# Mutational analysis of a minibinder against TsaE

The target is the tRNA threonylcarbamoyladenosine biosynthesis protein TsaE from Chloroflexota, or possibly one domain of it: MKTSFVSHSPAETREFGRKLGALLRPGSLLCLQGDLGAGKTTLTQGVAAGWGSADPVSSPTFVMVNLYRAADGTPLYHMDAYRIENLREAAELGLDEMLAEGALIVEWPERIAALLPASRLWLTMEHLGETERKITVNAE

The starting design is a helical minibinder of 93 residues: MTIEEFIEKTKKKMEEALKNGDISSYKQYRALFEELLEIKKNGISEESKKEIEEIINELREKSDEDNRILKIALILIFIVMNLDAEERERERR

Modelled complex:
């Protein structure tokens, strides 16, 4: 079952992210599937704000994992699986430990889908125009 | 998912909670069901948004490990945001 929303601006994408981030708890897994320019970093900026972090948000593509902390120190991990070449490499990143400590956002989750818990939120993001992004979730 | 489809799924969850003797969940899903029917009949309002947020918070307090509540909350966010967009467009016309 799928539900979708069309954002018409980066501000709208960030506001959706803020609402989503406020819902996340330690153990929550958020998967963001979408091509470059689909708005994943903009959405993550909102999610980090809703999580309660003031830490700057950037793409983790080269460092593989970023960390944004809420005021109480609870971590929101932000991983990019784009450069992962095989599942053994991904398994060594410590996904279980990250989820035990905090919440985890995974970009390009399809590259490591076999390692991800079934208990997750999987969002697909599409670039529809200069300012329009479609965000879709499979709720079940 | 349309609001009509979500109303039907909420009704099923309400009935399931009652069958299982989970009266607390039954009451919360019933409150959500009734609010969704009001929104379908009369449209979305700021009062409607506040009521939905309260219901979501109560469901989450009851279920601390159930990803289903998180998915329900996310669907509600999508529905509210779509209805807000539709209301803003109607007001411009």
């Amino acid at each position: 079952m799928k539900t979708s929303f069309v954002s018409h601006s980066p501000a709208e994408t960030r506001e959706f992210g803020r609402k989503l981030g406020a819902l996340l708890r330690p153990g929550s897994l958020l998967c963001l599937q979408g091509d470059l320019g689909a708005g994943k970093t903009t959405l993550t900026q909102g999610v980090a704000a809703g999580w309660g972090s003031a830490d700057p948000v950037s793409s983790p593509t080269f460092v593989m994992v970023n960390l944004y902390r809420a005021a109480d120190g609870t971590p929101l991990y932000h991983m990019d699986a784009y450069r992962i070449e095989n599942l053994r490499e991904a398994a060594e990143l410590g996904l279980d430990e990250m989820l035990a400590e905090g919440a985890l956002i995974v970009e390009w989750p399809e590259r490591i889908a076999a390692l991800l818990p079934a208990s997750r939120l999987w969002l697909t993001m599409e670039h529809l125009g200069e300012t329009e992004r479609k965000i879709t979730v499979n709720a079940e | 998912m349309t609001i009509e489809e979500f109303i039907e799924k909420t009704k099923k969850k309400m009935e399931e909670a009652l069958k299982n003797g989970d009266i607390s969940s039954y009451k919360q899903y019933r409150a959500l069901f009734e609010e969704l029917l009001e929104i379908k009949k009369n449209g979305i309002s700021e009062e409607s948004k506040k009521e939905i947020e309260e219901i979501i918070n109560e469901l989450r307090e009851k279920s601390d490990e159930d990803n289903r509540i998180l998915k329900i909350a996310l669907i509600l966010i999508f529905i509210v945001m779509n209805l807000d967009a539709e209301e803003r467009e109607r007001e411009r016309r």

The site on the target combines one face of a helix (E12, E15, F16, K19, L23) with neighbouring strands (T3, S4, F5, L121, V137). Its centre is largely hydrophobic, and loops carrying M1, R25, P26, S119, R120, A139 and E140 border it. The starting binder meets this surface mainly through helix 4.

All structures and binding outcomes here are in silico predictions, not measurements. Each mutant is made from, and compared with, the best design so far, called the baseline.

## I75R

Binder I75, in helix 4, rests against target A139. With arginine here, the mutant is a poorer predicted binder and is set aside. No reliable pose emerges, but a long, charged side chain plausibly suits this small nonpolar contact less well.

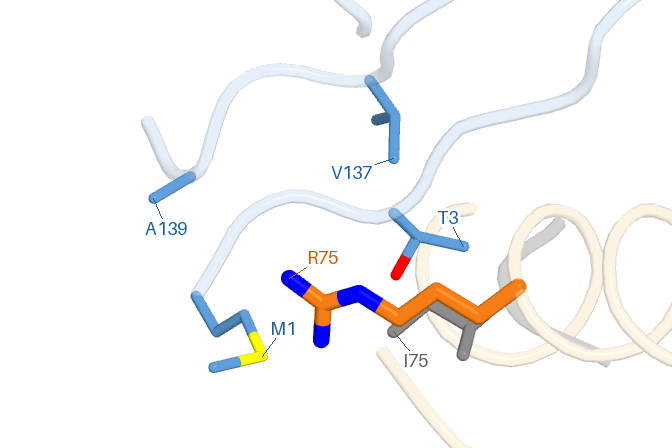
I75R beside target M1, T3, V137 and A139, with the old side chain in gray, the new one in orange and target residues in blue. These views use one predicted model apiece and draw its polar contacts as dashes; only those that persist from model to model count as bonds in the text.

## M81V

Further along helix 4, M81 lies against the rings of target F5 and F16. Valine gives a poorer predicted binder, so methionine stays. The mutant's placement is uncertain; a short, β-branched side chain may fail to reach the two rings.

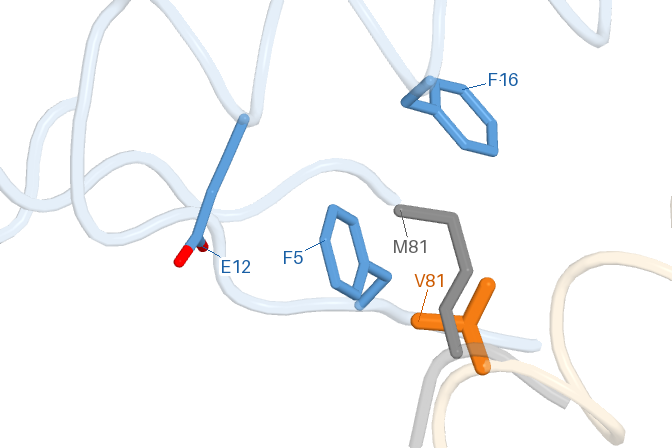
M81V with target F5, E12 and F16.

## F78Y

Binder F78, also in helix 4, sits among target T3, S4, F5, F16, I135, T136 and V137. Tyrosine adds only a hydroxyl, yet the mutant is a far poorer predicted binder and is dropped. Without a dependable pose the cause is conjecture, but this enclosed position probably has no room for anything larger than phenylalanine.

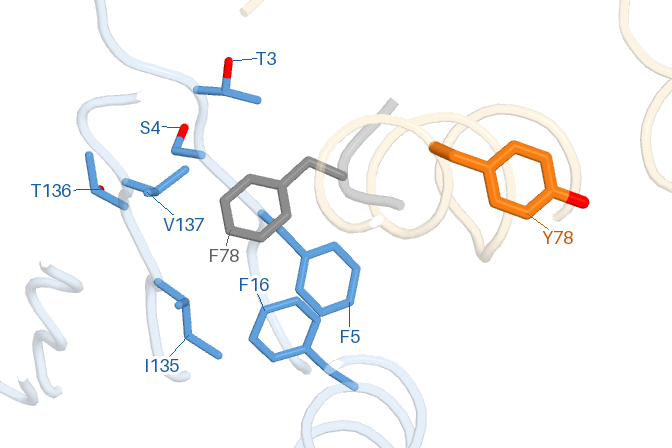
F78Y laid onto the baseline pose, among target T3, S4, F5, F16 and I135 to V137.

## R60H

In helix 3, R60 touches target L23 and R25 and makes backbone-mediated hydrogen bonds with both, although its charge lies close to the like charge of R25. The histidine mutant is a poorer predicted binder and is not kept. Its pose is unresolved, but the shorter side chain may give up these contacts with nothing to replace them.

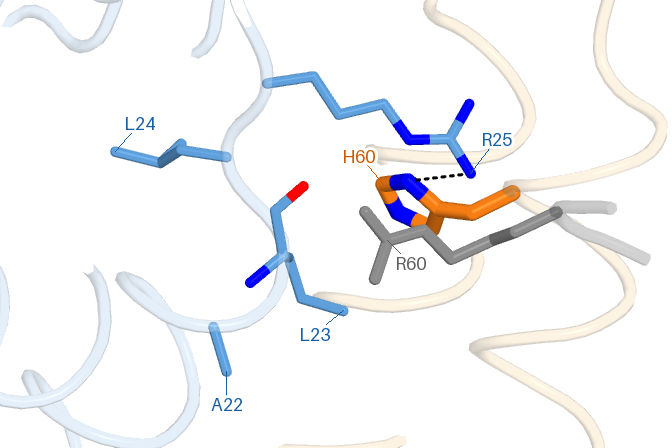
R60H next to target A22, L23, L24 and R25.

## R60V/D64W

Here the same arginine becomes valine, and binder D64, a loop residue with no persistent target contact, becomes tryptophan. Predicted binding is about the same, and the baseline stands. V60 only grazes target L23 and R25, while W64 lies against R25 and binder N67 gains a hydrogen bond to the target R120 backbone. Tryptophan may compensate for the lost arginine, though neither mutation is tested alone.

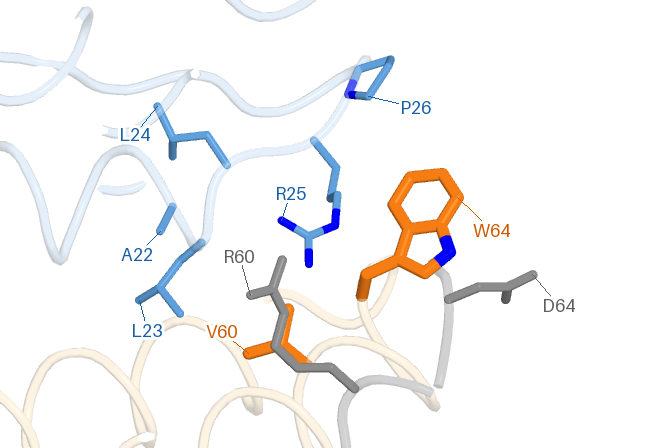
R60V/D64W alongside target residues A22 to P26.

## S24F/I55Q

Neither S24 in binder helix 2 nor I55 in helix 3 contacts the target consistently. Changing them to phenylalanine and glutamine yields a better predicted binder, which becomes the baseline. The new residues make no lasting contact either, and some contacts elsewhere disappear, including that of binder L74 with target F16. The contacts do not explain the gain, and neither mutation can be credited alone.

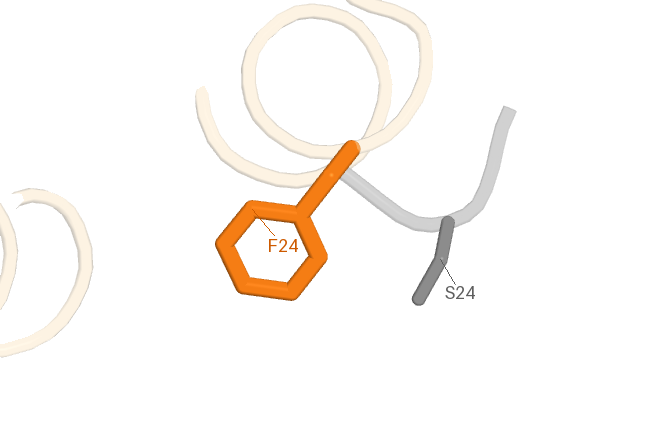
S24F, with the old binder laid onto the new pose and no target residue near enough to draw.

## M1R/I75F/M81I

In this baseline, the binder's N-terminal M1 touches target T3 and S4, I75 brushes T3, and M81 meets F5, E15, F16 and K19. The triple mutant is a far poorer predicted binder and is discarded. It cannot be placed reliably. Isoleucine at 81 repeats the β-branching of valine and may share its drawback, but the other mutations could also contribute.

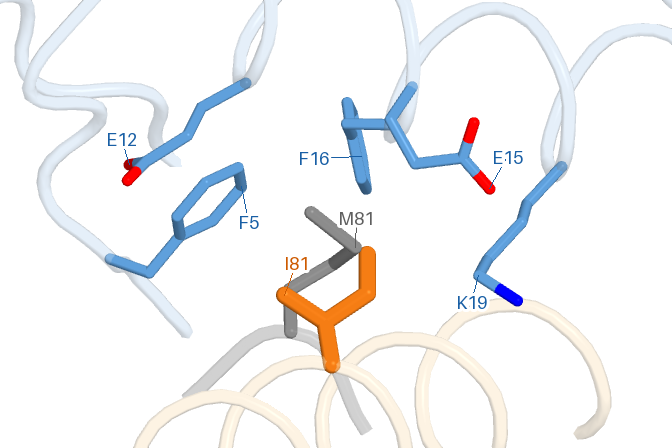
M81I with target F5, E12, E15, F16 and K19.

## I77E/F78T

Binder I77, in helix 4, covers target F16, K19 and L23, while F78 reaches the adjoining strands. Substituting glutamate and threonine produces a far poorer predicted binder, and both original residues stay. No trustworthy pose results. Burying a carboxylate against F16 and L23 is a likely cost, although the effect of removing the ring at 78 cannot be separated from it.

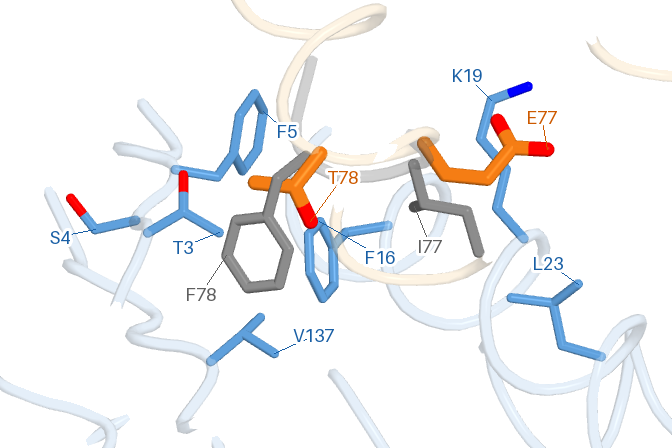
I77E/F78T facing target T3, F5, F16, K19, L23 and V137.

## I77Q/M81E

Binder I77 and M81 together cover the target helix, both touching F16 and K19. With glutamine and glutamate in their places, the mutant is a far poorer predicted binder and is rejected. Its pose is uncertain, but polar groups would presumably shed water here with little in return, and E81 might also be repelled by target E15.

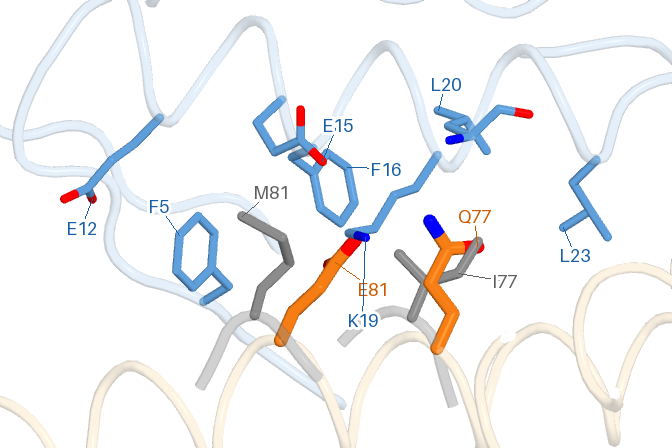
I77Q/M81E laid onto the baseline pose, near target F5, E15, F16, K19 and L23.

## L74A/F78V/M81F

These mutations run along one face of helix 4, where L74 touches target L121 and V137, F78 sits between the strands and F16, and M81 spans F5 and the target helix. The result is a better predicted binder, and all three are carried forward.

A74 and F81 keep their predecessors' partners, while V78 retains target T3, S4, F5 and F16. Elsewhere, binder A31 reaches target L23, and binder D64 forms a hydrogen bond with target S119. Smaller residues at 74 and 78 may let the binder settle differently while F81 supplies aromatic packing, but their individual shares are unknown.

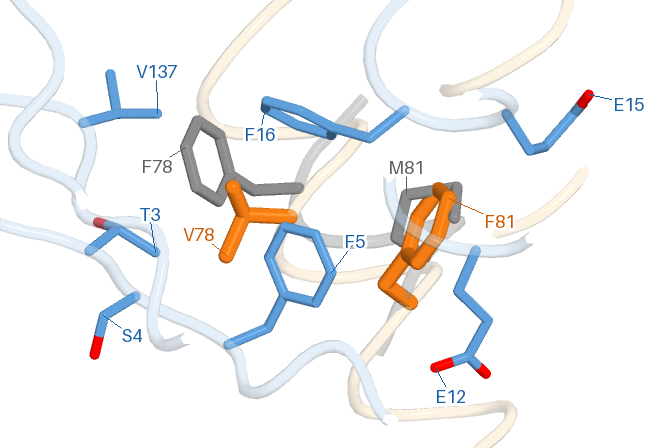
F78V and M81F against target T3, S4, F5, E15, F16 and V137.

## F24S

Binder F24 now lies against target R25 and P26. Reverting it to serine makes a far poorer predicted binder, so phenylalanine remains. S24 has no stable contact, the pose shifts, and helix 2 residues S25, Q28 and A31 lose interactions with target R25 and L23. In this background the ring appears to anchor helix 2, probably by covering proline and the flat surface of arginine.

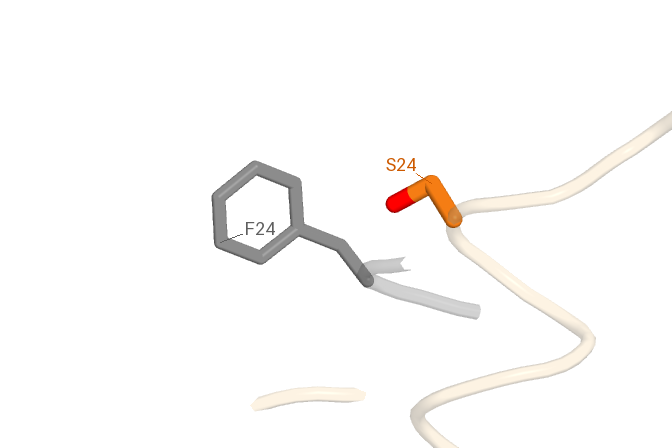
F24S, with the old binder laid onto the new pose and no target residue within drawing distance.

## K71E

Binder K71, in helix 4, only skims target R120, L121, A139 and E140. Reversing its charge gives a far poorer predicted binder, which is not retained. E71 does contact L121 and A139 and hydrogen bonds to the E140 backbone, but the binder shifts and F24 leaves target R25 and P26. A negative charge near target E140 may disfavor the earlier arrangement. Local gains can thus accompany an overall loss.

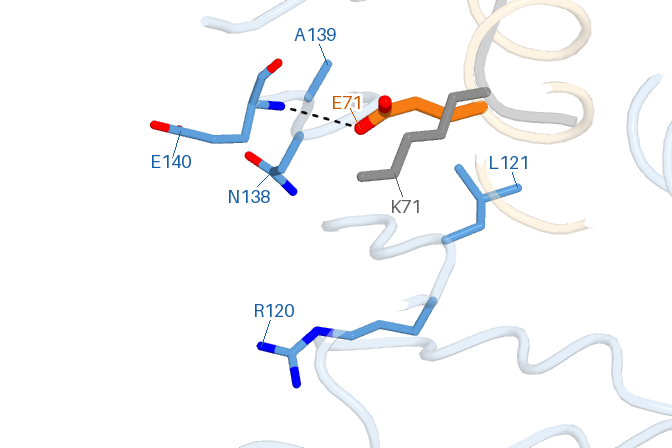
K71E among target R120, L121, N138, A139 and E140.

## R88Y

Late in helix 4, R88 forms a salt bridge with target E12. The tyrosine mutant is a far poorer predicted binder, and arginine is kept. Y88 finds no regular partner, the pose moves, and binder F24 and S25 lose their contacts with target R25. The charge pair probably helps to orient the whole binder.

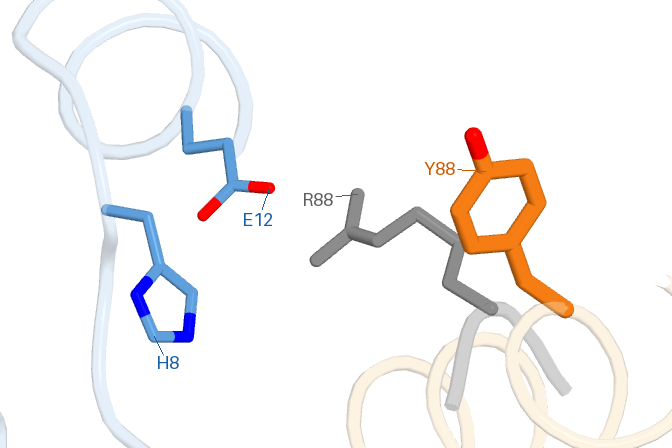
R88Y near target H8 and E12.

## N42L

Binder N42, in helix 2, makes no sustained contact with the target. Leucine here gives a far better predicted binder and a new baseline. L42 also stays off the target, but binder E58 and L59 now meet target M1, and K71 settles against target A139, while N67 and A74 lose some packing. No direct contact accounts for the gain. Leucine favors helices more than asparagine does and may stabilize the binder's own fold.

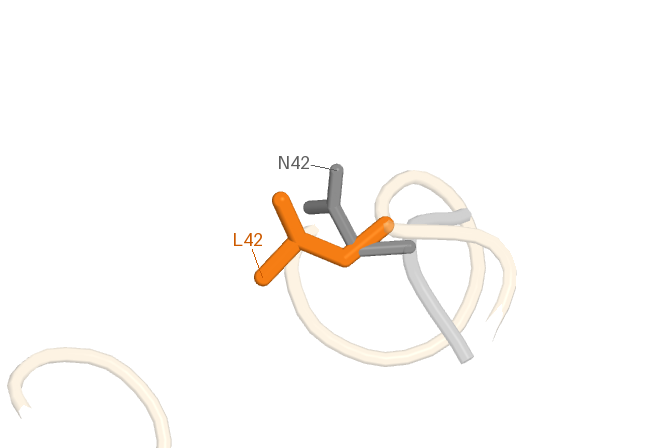
N42L, with no target residue close enough to be shown.

## D66A

In the binder loop before helix 4, D66 lightly touches target S119. Alanine makes the design a poorer predicted binder, leaving the baseline unchanged. A66 contacts target R25, but the salt bridge from binder D22 to R25 is lost, as are the contacts of E58 and L59 with target M1. The aspartate may help to shape the loop or offset the arginine's charge.

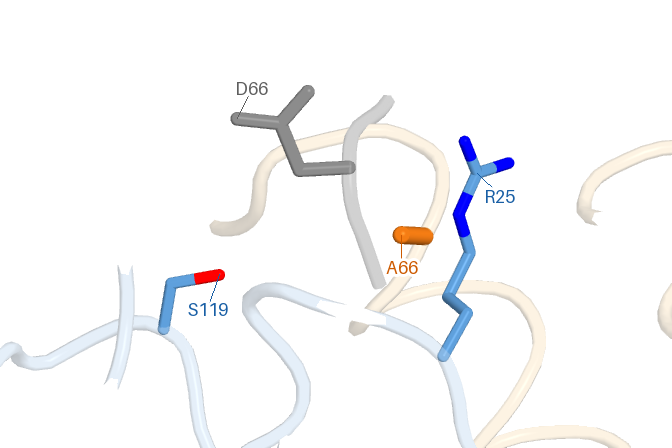
D66A with target R25 and S119.

## I69M

Although it belongs to helix 4, I69 has no regular target contact. The methionine mutant is a poorer predicted binder and is set aside. M69 makes no such contact either, while binder I75 loses target M1 and V78 loses target V137. The effect seems indirect, perhaps arising from altered packing within the binder.

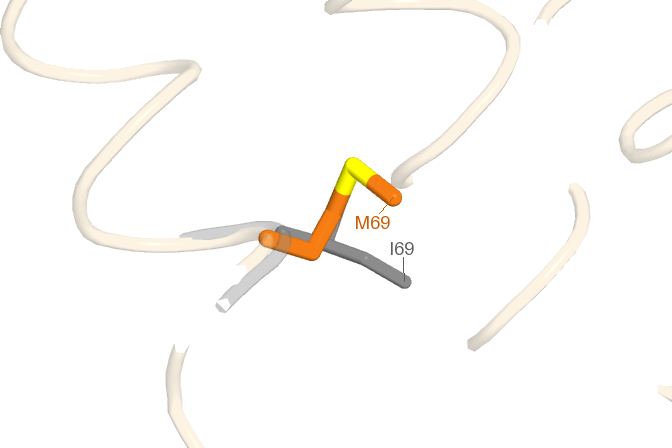
I69M, with no target residue in drawing range.

## V78W

Binder V78 now nestles among target T3, S4, F5, F16 and V137. Enlarging it to tryptophan yields a far poorer predicted binder, so valine stays. W78 keeps T3, S4 and F5 but loses F16 and V137, and binder K71 and I75 also lose contacts. As with tyrosine, the side chain is probably too large to seat properly.

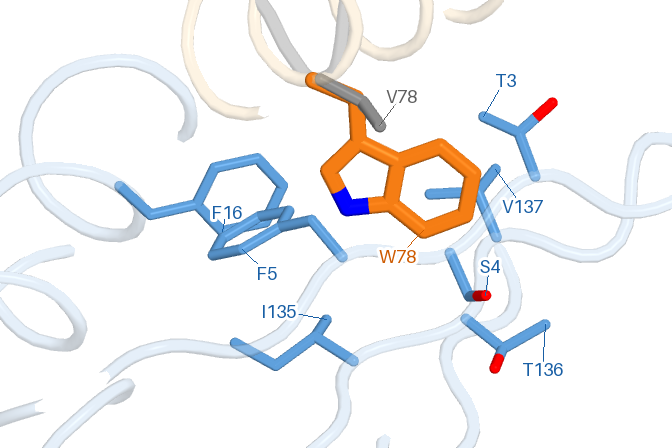
V78W among target T3, S4, F5, F16 and I135 to V137.

## F24Y/V78T

This mutant introduces hydroxyls at binder F24, which covers target R25 and P26, and at V78, between the target strands and F16. It is a comparable predicted binder and does not replace the baseline. Y24 keeps both partners, T78 touches target T3, S4 and F5, and binder Q55 gains a hydrogen bond to T3. Preserving shape seems sufficient for this pair. That hints at I77E as the main liability in I77E/F78T, although the backgrounds differ.

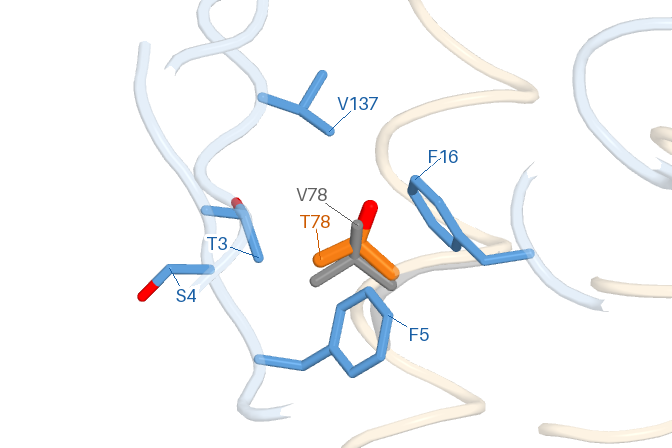
V78T with target T3, S4, F5, F16 and V137.

## The final design and what the target favors

The best design carries S24F/N42L/I55Q/L74A/F78V/M81F. It is a far better predicted binder than the start, and its interface is modelled with confidence.

Its sequence is: MTIEEFIEKTKKKMEEALKNGDIFSYKQYRALFEELLEIKKLGISEESKKEIEEQINELREKSDEDNRILKIAAILIVIVFNLDAEERERERR

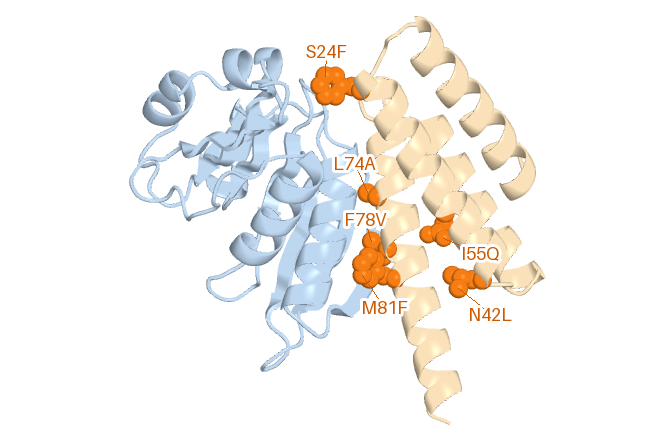
The final complex, with the target in pale blue, the binder in pale orange and side chains that differ from the start as orange spheres.

The predictions favor a nonpolar face on helix 4, formed by L70, A73, A74, I75, I77, V78 and F81, laid over target F5, F16, L23, L121, V137 and A139. Position 81 suits methionine or phenylalanine, which can reach the target's aromatic rings. Alongside A74 and F81, position 78 suits a compact residue such as valine, with threonine tolerated in the company of Y24.

Around this core, the predictions favor R88 paired with target E12 and an aromatic ring at binder position 24 against target R25 and P26. Binder D22, S25 and Q28 add polar contacts to R25, and E35 pairs with target K19. Away from the interface, leucine is preferred at 42 and isoleucine at 69, probably for their effects on the binder's fold.

The changes to avoid, by these predictions, are side chains larger than phenylalanine at 78, valine at 81, arginine at 75, glutamate at 71, alanine at 66, and loss of the ring at 24 or the salt bridge at 88. Charged or polar residues at 77 and 81 also appear unfavorable, though that evidence comes only from combined mutations.